# Side-chain replacements in a nanobody designed against a Clostridium HNH protein

Target sequence: MDEIKLCEICGSNHLIETHHVIKRKQAKYLENCKLNLINLCWDHHKGTYGVHGKYGHALDQKLKADLQRNFETIFGYKEEFTREDIRKHLGISQGDVNKLCRTLKSQGGIFYQEDIIRACMGGKLVIEEGVNNEGYKNQILGC

Starting nanobody sequence: EVQLVESGGGVVQPGGSLRLSCVASRIIFRINVMAWYRQTPGNQRDWLATITYNGNAFYADSVKGRFTVSRDNAKNTVYLQMNSLRPEDTALYYCRDATGLYWGQGTLVTVSS

Predicted starting complex, target first:
């Protein structure tokens, strides 16, 4: 479908490129996961303060924190999920969910919330300032 | 930060229906994940349903089959269609963007005979 592509940071329509928040090398199974994709203008992508720029660490960390909050909301309502739950919730292909689940331990076809979220973050969770995320990972709450 | 405003609450008889709306403002980019919650006095907010930007939706067992979430991305609006309402559905209903930090005021639904 036709979608007007704008920078999701500033609204610019100039030189828009799609950025993978979790890099394909870290999580190939998220390559086509729309939650992992963000449109960025050159300034916010490769410019000095863009995610790949000299001073881009702060923006990169914010994008990862937002992504993690999305996954926590998607998977935070219960502890146990099937492969099909994961596929549907992420909106990814069968091949991709198979790759994701291959990275996880399971018992009887059941996968666990914390492991799923960590895998969706490429193996490393984000620590957010001023919020105790460990106390809220298993709950769908606003702080 | 995204600002979300809930509306559509009211008083309804058991077995009735209501449609809640969650309208987003100050959005300069897409909202990826939105969820509905409800709260009764003295209790924690309960999660009800989540919808992703692709329209994938999933529900708490307590409302599955009776509630339907949908979204209209062109209007930055998410809906909660509530059917077969029961007295225990009486609550203050909230919507929230998954990346947001704050709750709105909610919209009150009262189901009573």
């Amino acid at each position: 479908m036709d979608e007007i592509k704008l920078c999701e940071i500033c609204g610019s329509n100039h030189l828009i490129e799609t950025h993978h928040v979790i890099k394909r090398k870290q999580a190939k199974y998220l390559e086509n996961c729309k939650l992992n994709l963000i449109n960025l203008c050159w300034d916010h992508h490769k410019g000095t303060y863009g995610v790949h720029g000299k001073y881009g660490h702060a923006l990169d960390q914010k994008l990862k924190a937002d992504l993690q909050r999305n996954f926590e909301t998607i998977f935070g309502y219960k502890e146990e999920f099937t492969r099909e739950d994961i596929r549907k919730h992420l909106g990814i292909s069968q091949g991709d969910v198979n790759k994701l689940c291959r990275t996880l331990k399971s018992q009887g076809g059941i996968f666990y919330q914390e492991d799923i979220i960590r895998a969706c973050m490429g193996g490393k969770l984000v620590i957010e300032e001023g919020v105790n995320n460990e106390g809220y990972k298993n709950q769908i709450l606003g702080c | 930060e995204v600002q979300l405003v809930e509306s559509g609450g009211g008083v309804v008889q058991p077995g009735g229906s209501l449609r809640l709306s969650c309208v987003a403002s100050r959005i300069i980019f897409r909202i990826n994940v939105m969820a509905w919650y409800r709260q009764t006095p003295g209790n924690q907010r309960d999660w009800l349903a989540t919808i992703t930007y692709n329209g994938n939706a999933f529900y708490a067992d307590s409302v599955k089959g009776r509630f339907t979430v949908s979204r209209d991305n062109a209007k930055n609006t998410v809906y909660l269609q509530m059917n077969s309402l029961r007295p225990e559905d009486t609550a203050l209903y909230y919507c929230r963007d998954a990346t947001g930090l704050y709750w709105g005021q909610g919209t009150l639904v009262t189901v009573s005979s």

The target was an HNH domain-containing protein from Clostridium, possibly represented by just one domain. The starting nanobody lay across helical residues, including target Lys34, Leu35, Asn70, Thr73, Ile74 and His89, and loop residues such as Glu8 and Tyr77. Numbering is sequential along each chain, with no antibody scheme applied, and all replacements were in the binder. Every structure and binding effect reported here was computed, and none was measured.

## 1. Positions 28, 54 and 100

The variant combining p.Ile28Asp, p.Asn54Val and p.Gly100Glu was far inferior to the starting design by the score. The nanobody adopted a different pose. In CDR1, residue 28 exchanged packing on target Cys10 for a salt bridge with Lys62. Binder Val54 lay against target Glu8, whereas the asparagine had grazed Lys34, and binder Glu100 found no stable partner. The new salt bridge evidently did not compensate for the rearrangement.

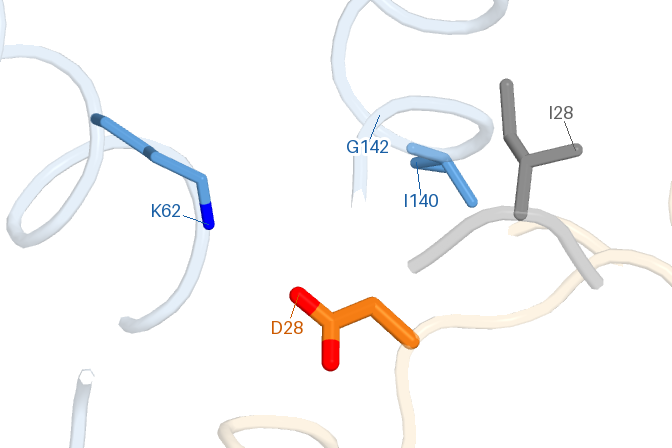
Binder p.Ile28Asp near target Lys62, Ile140 and Gly142, with the old binder laid onto the new pose (old side chain gray, new orange, target blue). The close-ups each come from a single predicted structure, whose polar contacts are dashed; some don't hold up in repeat predictions, and the text doesn't count them.

## 2. Positions 98 and 101

Two CDR3 replacements, p.Ala98Val and p.Leu101Ile, gave a variant far inferior by the score. It could not be placed reliably on the target. Binder Ala98 had fitted against target Asn70 and Thr73, while Leu101 had only brushed Arg69 and Cys143. A branched valine may have crowded the helix, although its effect was not isolated.

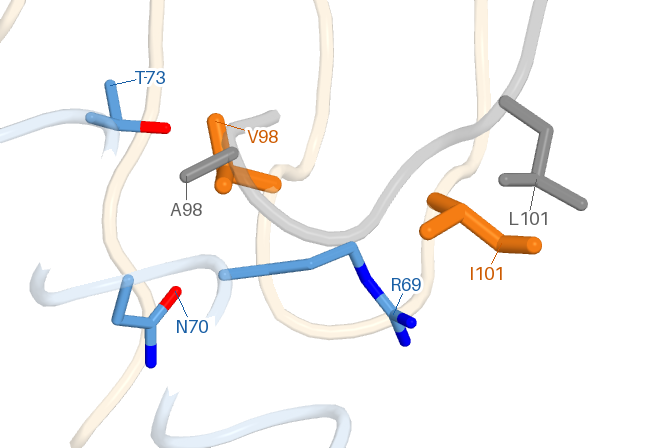
Binder p.Ala98Val and p.Leu101Ile with target Arg69, Asn70 and Thr73.

## 3. Positions 30 and 32

With p.Arg30Ile and p.Asn32Val, the design was far inferior by the score. Binder Arg30 had formed a salt bridge with target Glu8 and hydrogen bonds to the backbone of Lys34 and Leu37. Isoleucine can supply neither and scarcely reached Glu8. The pose shifted, and binder residue 32 moved from target Leu35 to Asn70. Loss of the polar anchor was a plausible cause.

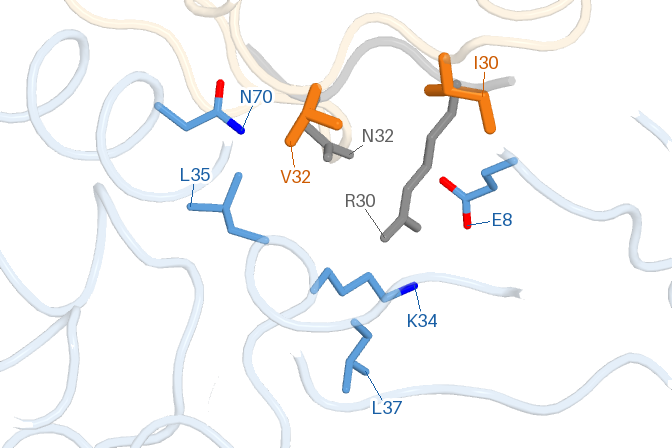
Binder p.Arg30Ile and p.Asn32Val among target Glu8, Lys34, Leu35, Leu37 and Asn70.

## 4. Positions 28 and 29

The pair p.Ile28Thr and p.Phe29Glu was superior by the score and became the best design so far. Binder Thr28 rested on target Leu6 and Gly11 instead of Cys10, and Glu29 gave up most of the phenylalanine's contact with target Glu8. As the pose shifted, binder Val33 and Tyr53 gained packing on target Leu35, and Tyr53 hydrogen-bonded to the Leu90 backbone. The benefit may therefore have arisen away from the replaced residues.

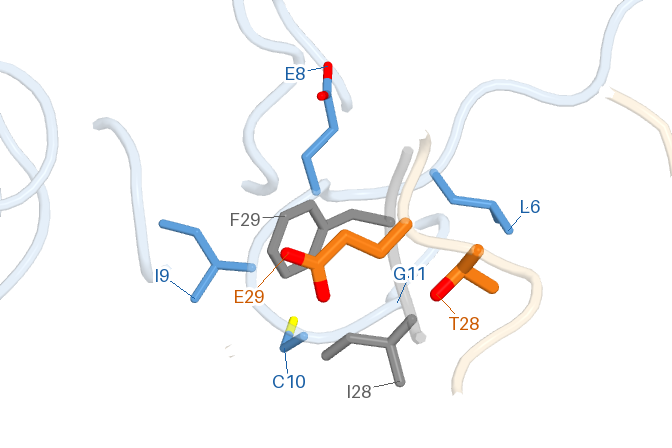
Binder p.Ile28Thr and p.Phe29Glu beside target Leu6, Glu8, Ile9, Cys10 and Gly11.

## 5. Positions 30 and 52

Introducing p.Arg30Lys and p.Thr52His made the variant far inferior by the score to the best design so far. No dependable pose emerged. Lysine kept the charge that had paired with target Glu8, but lacks arginine's branched array of hydrogen-bond donors. Histidine placed a polar ring where binder Thr52 had met target Ile74. Either could have been responsible.

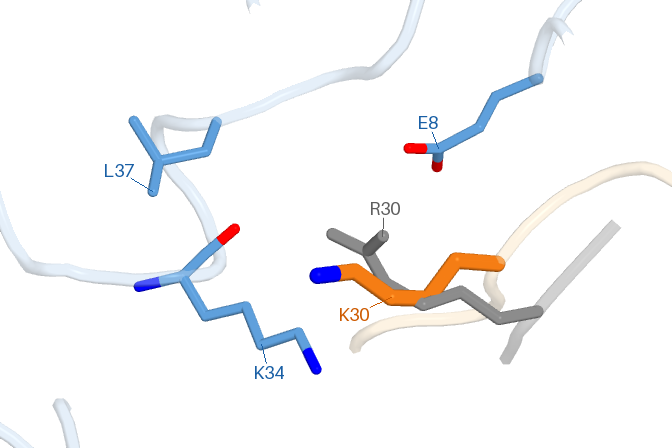
Binder p.Arg30Lys near target Glu8, Lys34 and Leu37, with the variant laid onto the earlier pose.

## 6. Positions 29 and 101

The variant carrying p.Glu29Phe and p.Leu101Gly was also far inferior by the score. Its placement was uncertain, although binder Glu29 and Leu101 had made only marginal contact with target Glu8 and Arg69, respectively. The contacts did not explain so large a decline.

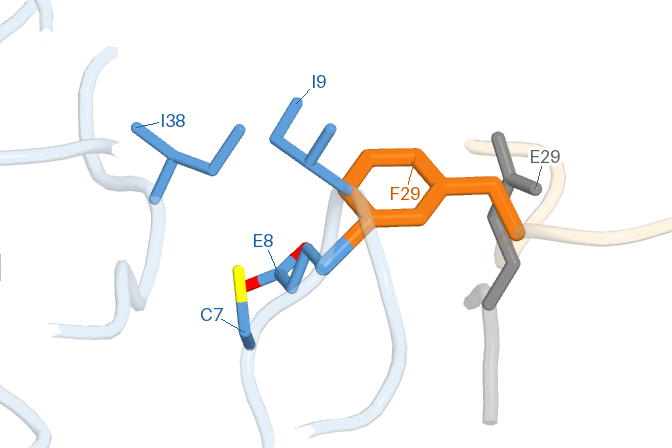
Binder p.Glu29Phe near target Cys7, Glu8, Ile9 and Ile38.

## 7. Positions 58, 98 and 101

Together, p.Phe58Arg, p.Ala98Val and p.Leu101Arg were far inferior by the score. The complex had no well-defined pose. Binder Phe58, in CDR2, had covered target Ile74, Tyr77 and His89, a largely nonpolar patch likely to suit a ring better than a charge. Valine again added bulk at a position facing target Asn70 and Thr73, and binder Arg101 risked repulsion from target Arg69.

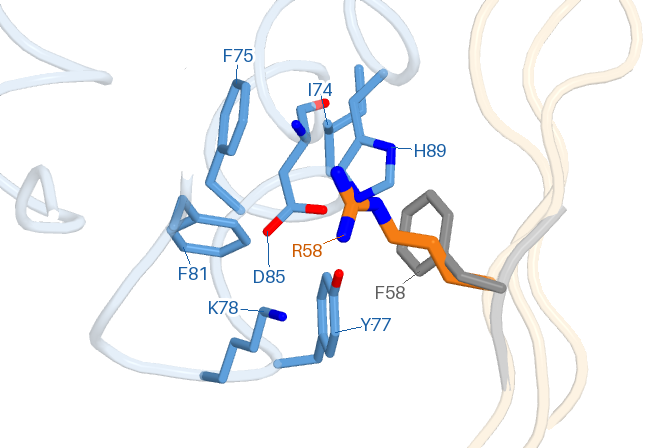
Binder p.Phe58Arg near target Ile74, Tyr77 and His89, with the variant laid onto the earlier pose.

## 8. Position 101

On its own, p.Leu101Asp was far inferior by the score. Despite its complementary charge, the aspartate contacted target Arg69 as sparingly as the leucine had. The pose shifted, binder Asn32 lost target Leu35, and binder Tyr53 lost both Lys34 and Leu35. In this background, a CDR3 replacement apparently unsettled the other two loops.

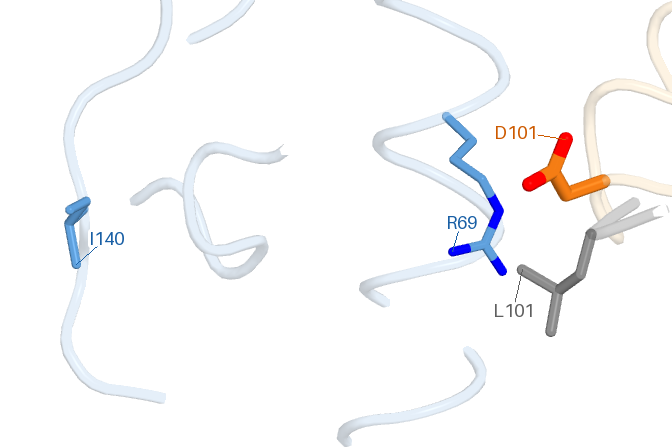
Binder p.Leu101Asp with target Arg69 and Ile140.

## 9. Positions 33 and 53

Combining p.Val33Gln with p.Tyr53Asp left the design far inferior by the score. No trustworthy pose was obtained. Binder Val33 had nestled among target Leu35, Asn70, Thr73 and Ile74. Binder Tyr53 had packed against target Lys34, Leu35 and Leu90 and hydrogen-bonded to the backbone of Leu90 and Gly91. Two strongly polar side chains probably matched this partly hydrophobic surface poorly.

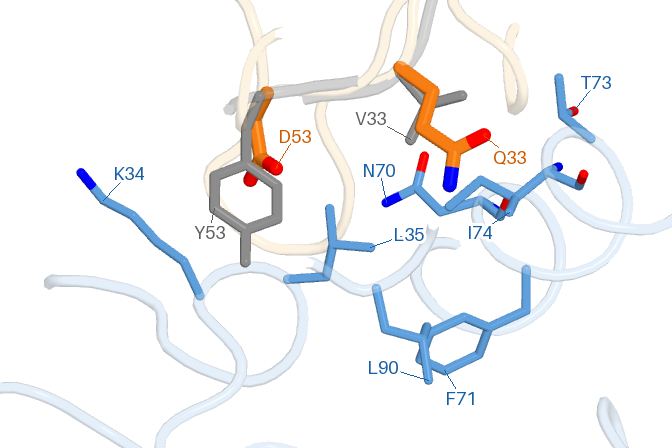
Binder p.Val33Gln and p.Tyr53Asp near target Lys34, Leu35, Asn70, Ile74 and Leu90, with the variant laid onto the earlier pose.

## 10. Position 52

The single replacement p.Thr52Ile proved superior by the score and was carried forward. Threonine had packed only against target Ile74, whereas isoleucine also reached His89 and Leu90. The pose shifted, costing binder Asn56 its packing on target Lys88 and a hydrogen bond to His89. A larger, fully nonpolar side chain seems to have filled this hydrophobic site well enough to outweigh those losses.

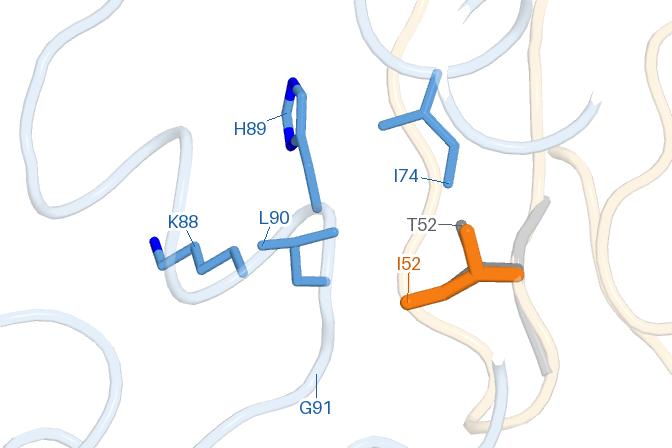
Binder p.Thr52Ile among target Ile74, Lys88, His89, Leu90 and Gly91.

## 11. Positions 96 and 99

By the score, the variant with p.Arg96Phe and p.Thr99Lys was inferior to the best design so far. Binder Phe96 packed against target Gln139 and Ile140, where arginine had only grazed Cys143. Binder Lys99 still touched target Asp66 but formed no salt bridge, and the backbone hydrogen bond from residue 99 to target Arg69 disappeared. Binder Ala98 took over that bond while losing target Asn70, and binder Leu101 gained target Gln139. These exchanges gave no clear reason for the decline.

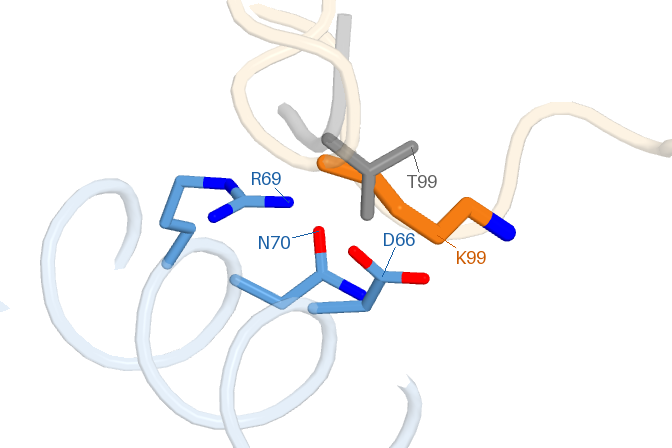
Binder p.Thr99Lys beside target Asp66, Arg69 and Asn70.

## 12. Positions 52 and 58

The reversion p.Ile52Thr, paired with p.Phe58Ile, was inferior by the score. Binder residue 52 lost target His89 and Leu90, while residue 58 kept Tyr77 and His89 but lost Ile74. In the shifted pose, binder Tyr53 lost target Leu35 and its hydrogen bonds to the Leu90 and Gly91 backbone. Binder Arg30 recovered its links to target Glu8 and Leu37, apparently too little to offset the thinner hydrophobic packing.

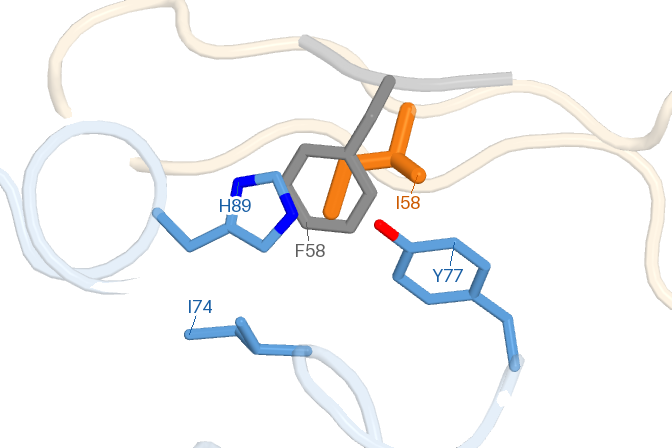
Binder p.Phe58Ile with target Ile74, Tyr77 and His89.

## 13. Positions 29, 53 and 101

The combination of p.Glu29Tyr, p.Tyr53Ile and p.Leu101Asp was superior by the score, and all three were retained. Binder Tyr29 had no persistent target contact. Binder Ile53 kept target Lys34 but gave up Leu35 and the hydrogen bonds to Leu90 and Gly91, and binder Val33 also lost Leu35. In the shifted pose, however, binder Arg30 gained packing and a salt bridge with target Glu8, plus a hydrogen bond to the Lys34 backbone.

Binder Asp101 now packed against target Arg69. The same replacement had been costly alone in variant 8, so its effect probably depended on the accompanying residues and pose. No single replacement could be credited.

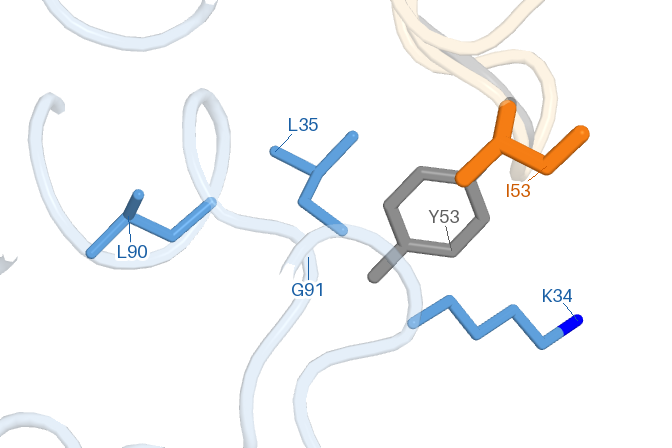
Binder p.Tyr53Ile near target Lys34, Leu35, Leu90 and Gly91.

## 14. Position 102

With p.Tyr102Met, the variant was essentially level with the best design so far by the score, and it was not kept. Neither side chain contacted the target consistently, which may explain the tolerance. A backbone hydrogen bond appeared between binder Ala98 and target Arg69 without evident benefit.

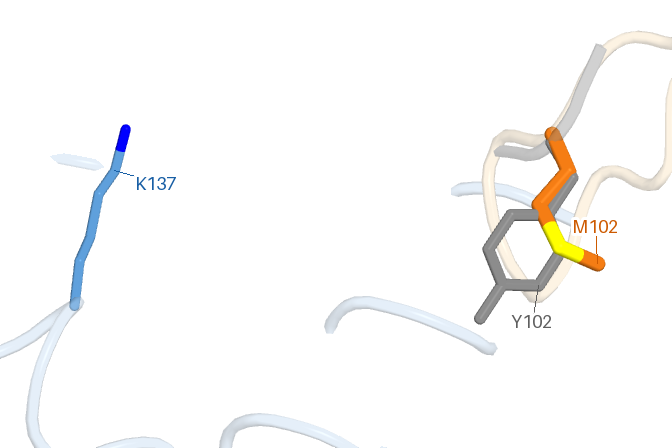
Binder p.Tyr102Met and target Lys137.

## 15. Positions 26, 52 and 53

The replacements p.Arg26Lys, p.Ile52Leu and p.Ile53Val produced a variant far inferior by the score. Binder residue 26 still skimmed target Ile9, and residue 53 still met Lys34. Binder Leu52 kept target Ile74 but exchanged Leu90 for His89. Elsewhere, binder Arg30 lost its hydrogen bond to target Lys34 and binder Ala98 lost target Asn70, although binder Arg96 escaped a close like-charge approach to target Arg69. Because all three replacements were chemically conservative, side-chain shape may have mattered.

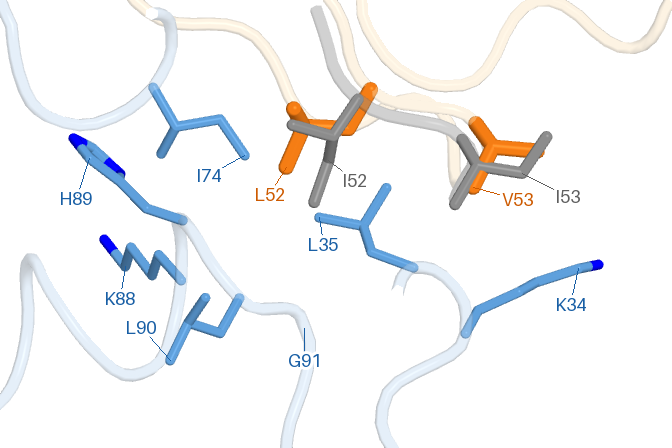
Binder p.Ile52Leu and p.Ile53Val near target Lys34, Ile74, His89 and Leu90.

## 16. Positions 30, 58 and 101

A variant bearing p.Arg30Trp, p.Phe58Ser and p.Asp101Tyr came out far inferior by the score. Binder Trp30 lay against target Glu8 without the salt bridge or backbone hydrogen bonds. The small Ser58 reached only target Tyr77, while Tyr101 preserved contact with target Arg69. Binder Ile52 lost target Leu90, and hydrogen bonds from binder Arg96 and Thr99 to target Thr73 and Asn70, respectively, vanished. Erosion across all three loops probably accounted for the result.

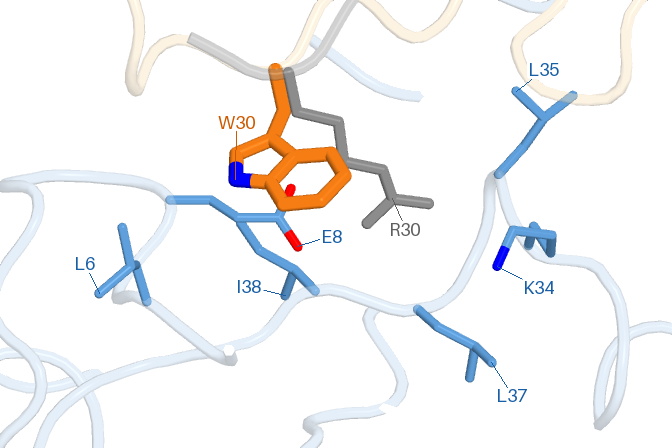
Binder p.Arg30Trp among target Leu6, Glu8, Lys34, Leu37 and Ile38.

## 17. Positions 30, 53 and 101

The set p.Arg30Lys, p.Ile53Phe and p.Asp101Ile was inferior by the score. Binder Lys30 kept the salt bridge with target Glu8 but neither backbone hydrogen bond, and Ile101 hardly reached target Arg69. Binder Phe53 spread over target Lys34, Leu35, Leu90 and Gly91, and binder Val33 regained Leu35. Meanwhile, binder Ile52 lost target Leu90, and binder Arg96 moved away from both target Arg69 and Thr73. Broader packing at position 53 seemingly could not make up for the losses.

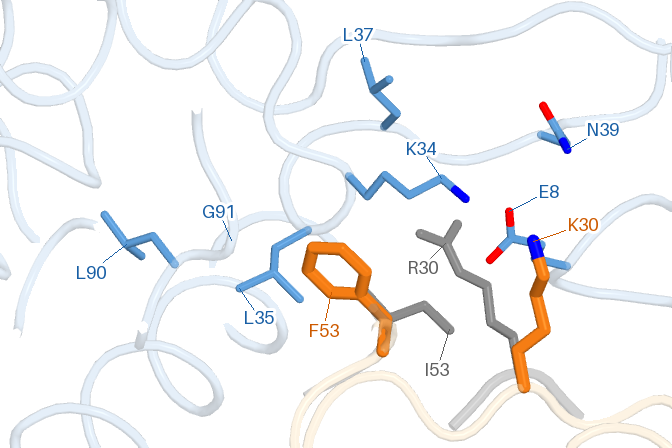
Binder p.Arg30Lys and p.Ile53Phe near target Glu8, Lys34, Leu35, Leu37, Leu90 and Gly91.

## Final design and target preferences

Variant 13 was the best overall. It was far superior to the start by the score, and its interface was predicted with confidence. Its net replacements were p.Ile28Thr, p.Phe29Tyr, p.Thr52Ile, p.Tyr53Ile and p.Leu101Asp.

Final nanobody sequence: EVQLVESGGGVVQPGGSLRLSCVASRITYRINVMAWYRQTPGNQRDWLATIIINGNAFYADSVKGRFTVSRDNAKNTVYLQMNSLRPEDTALYYCRDATGDYWGQGTLVTVSS

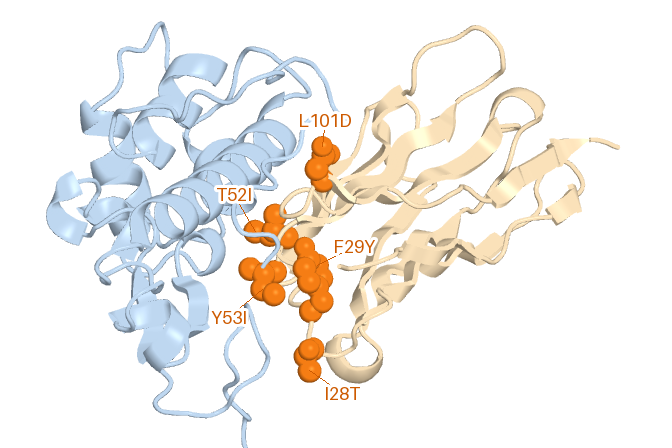
The whole final complex, with the target pale blue, the binder pale orange and side chains differing from the start as orange spheres.

The predictions favored arginine at binder position 30, where one side chain paired with target Glu8 and hydrogen-bonded to the backbone of Lys34 and Leu37. They also favored hydrophobic cover around target Ile74, supplied by compact Val33, branched Ile52 and aromatic Phe58. Binder Ile52 extended to target Leu90 and Phe58 to Tyr77 and His89, with framework Trp47 also meeting Tyr77. Isoleucine at 52 was the only gain isolated by a single replacement.

Along the target helix from Asp66 to Thr73, the preferred binder residues were small: Ala98 for close packing and Thr99 for packing and hydrogen bonds. Binder Ile53 against target Lys34 and binder Asp101 against target Arg69 were favored only as part of a combination.

The predictions argued against replacing binder Arg30 even with lysine, enlarging Ala98, shrinking Phe58, or putting polar or charged groups on the hydrophobic patch, although these warnings rest largely on variants with several replacements. They also argued against treating lightly contacting positions such as 101 as free to vary, since a change there could shift the whole modelled pose.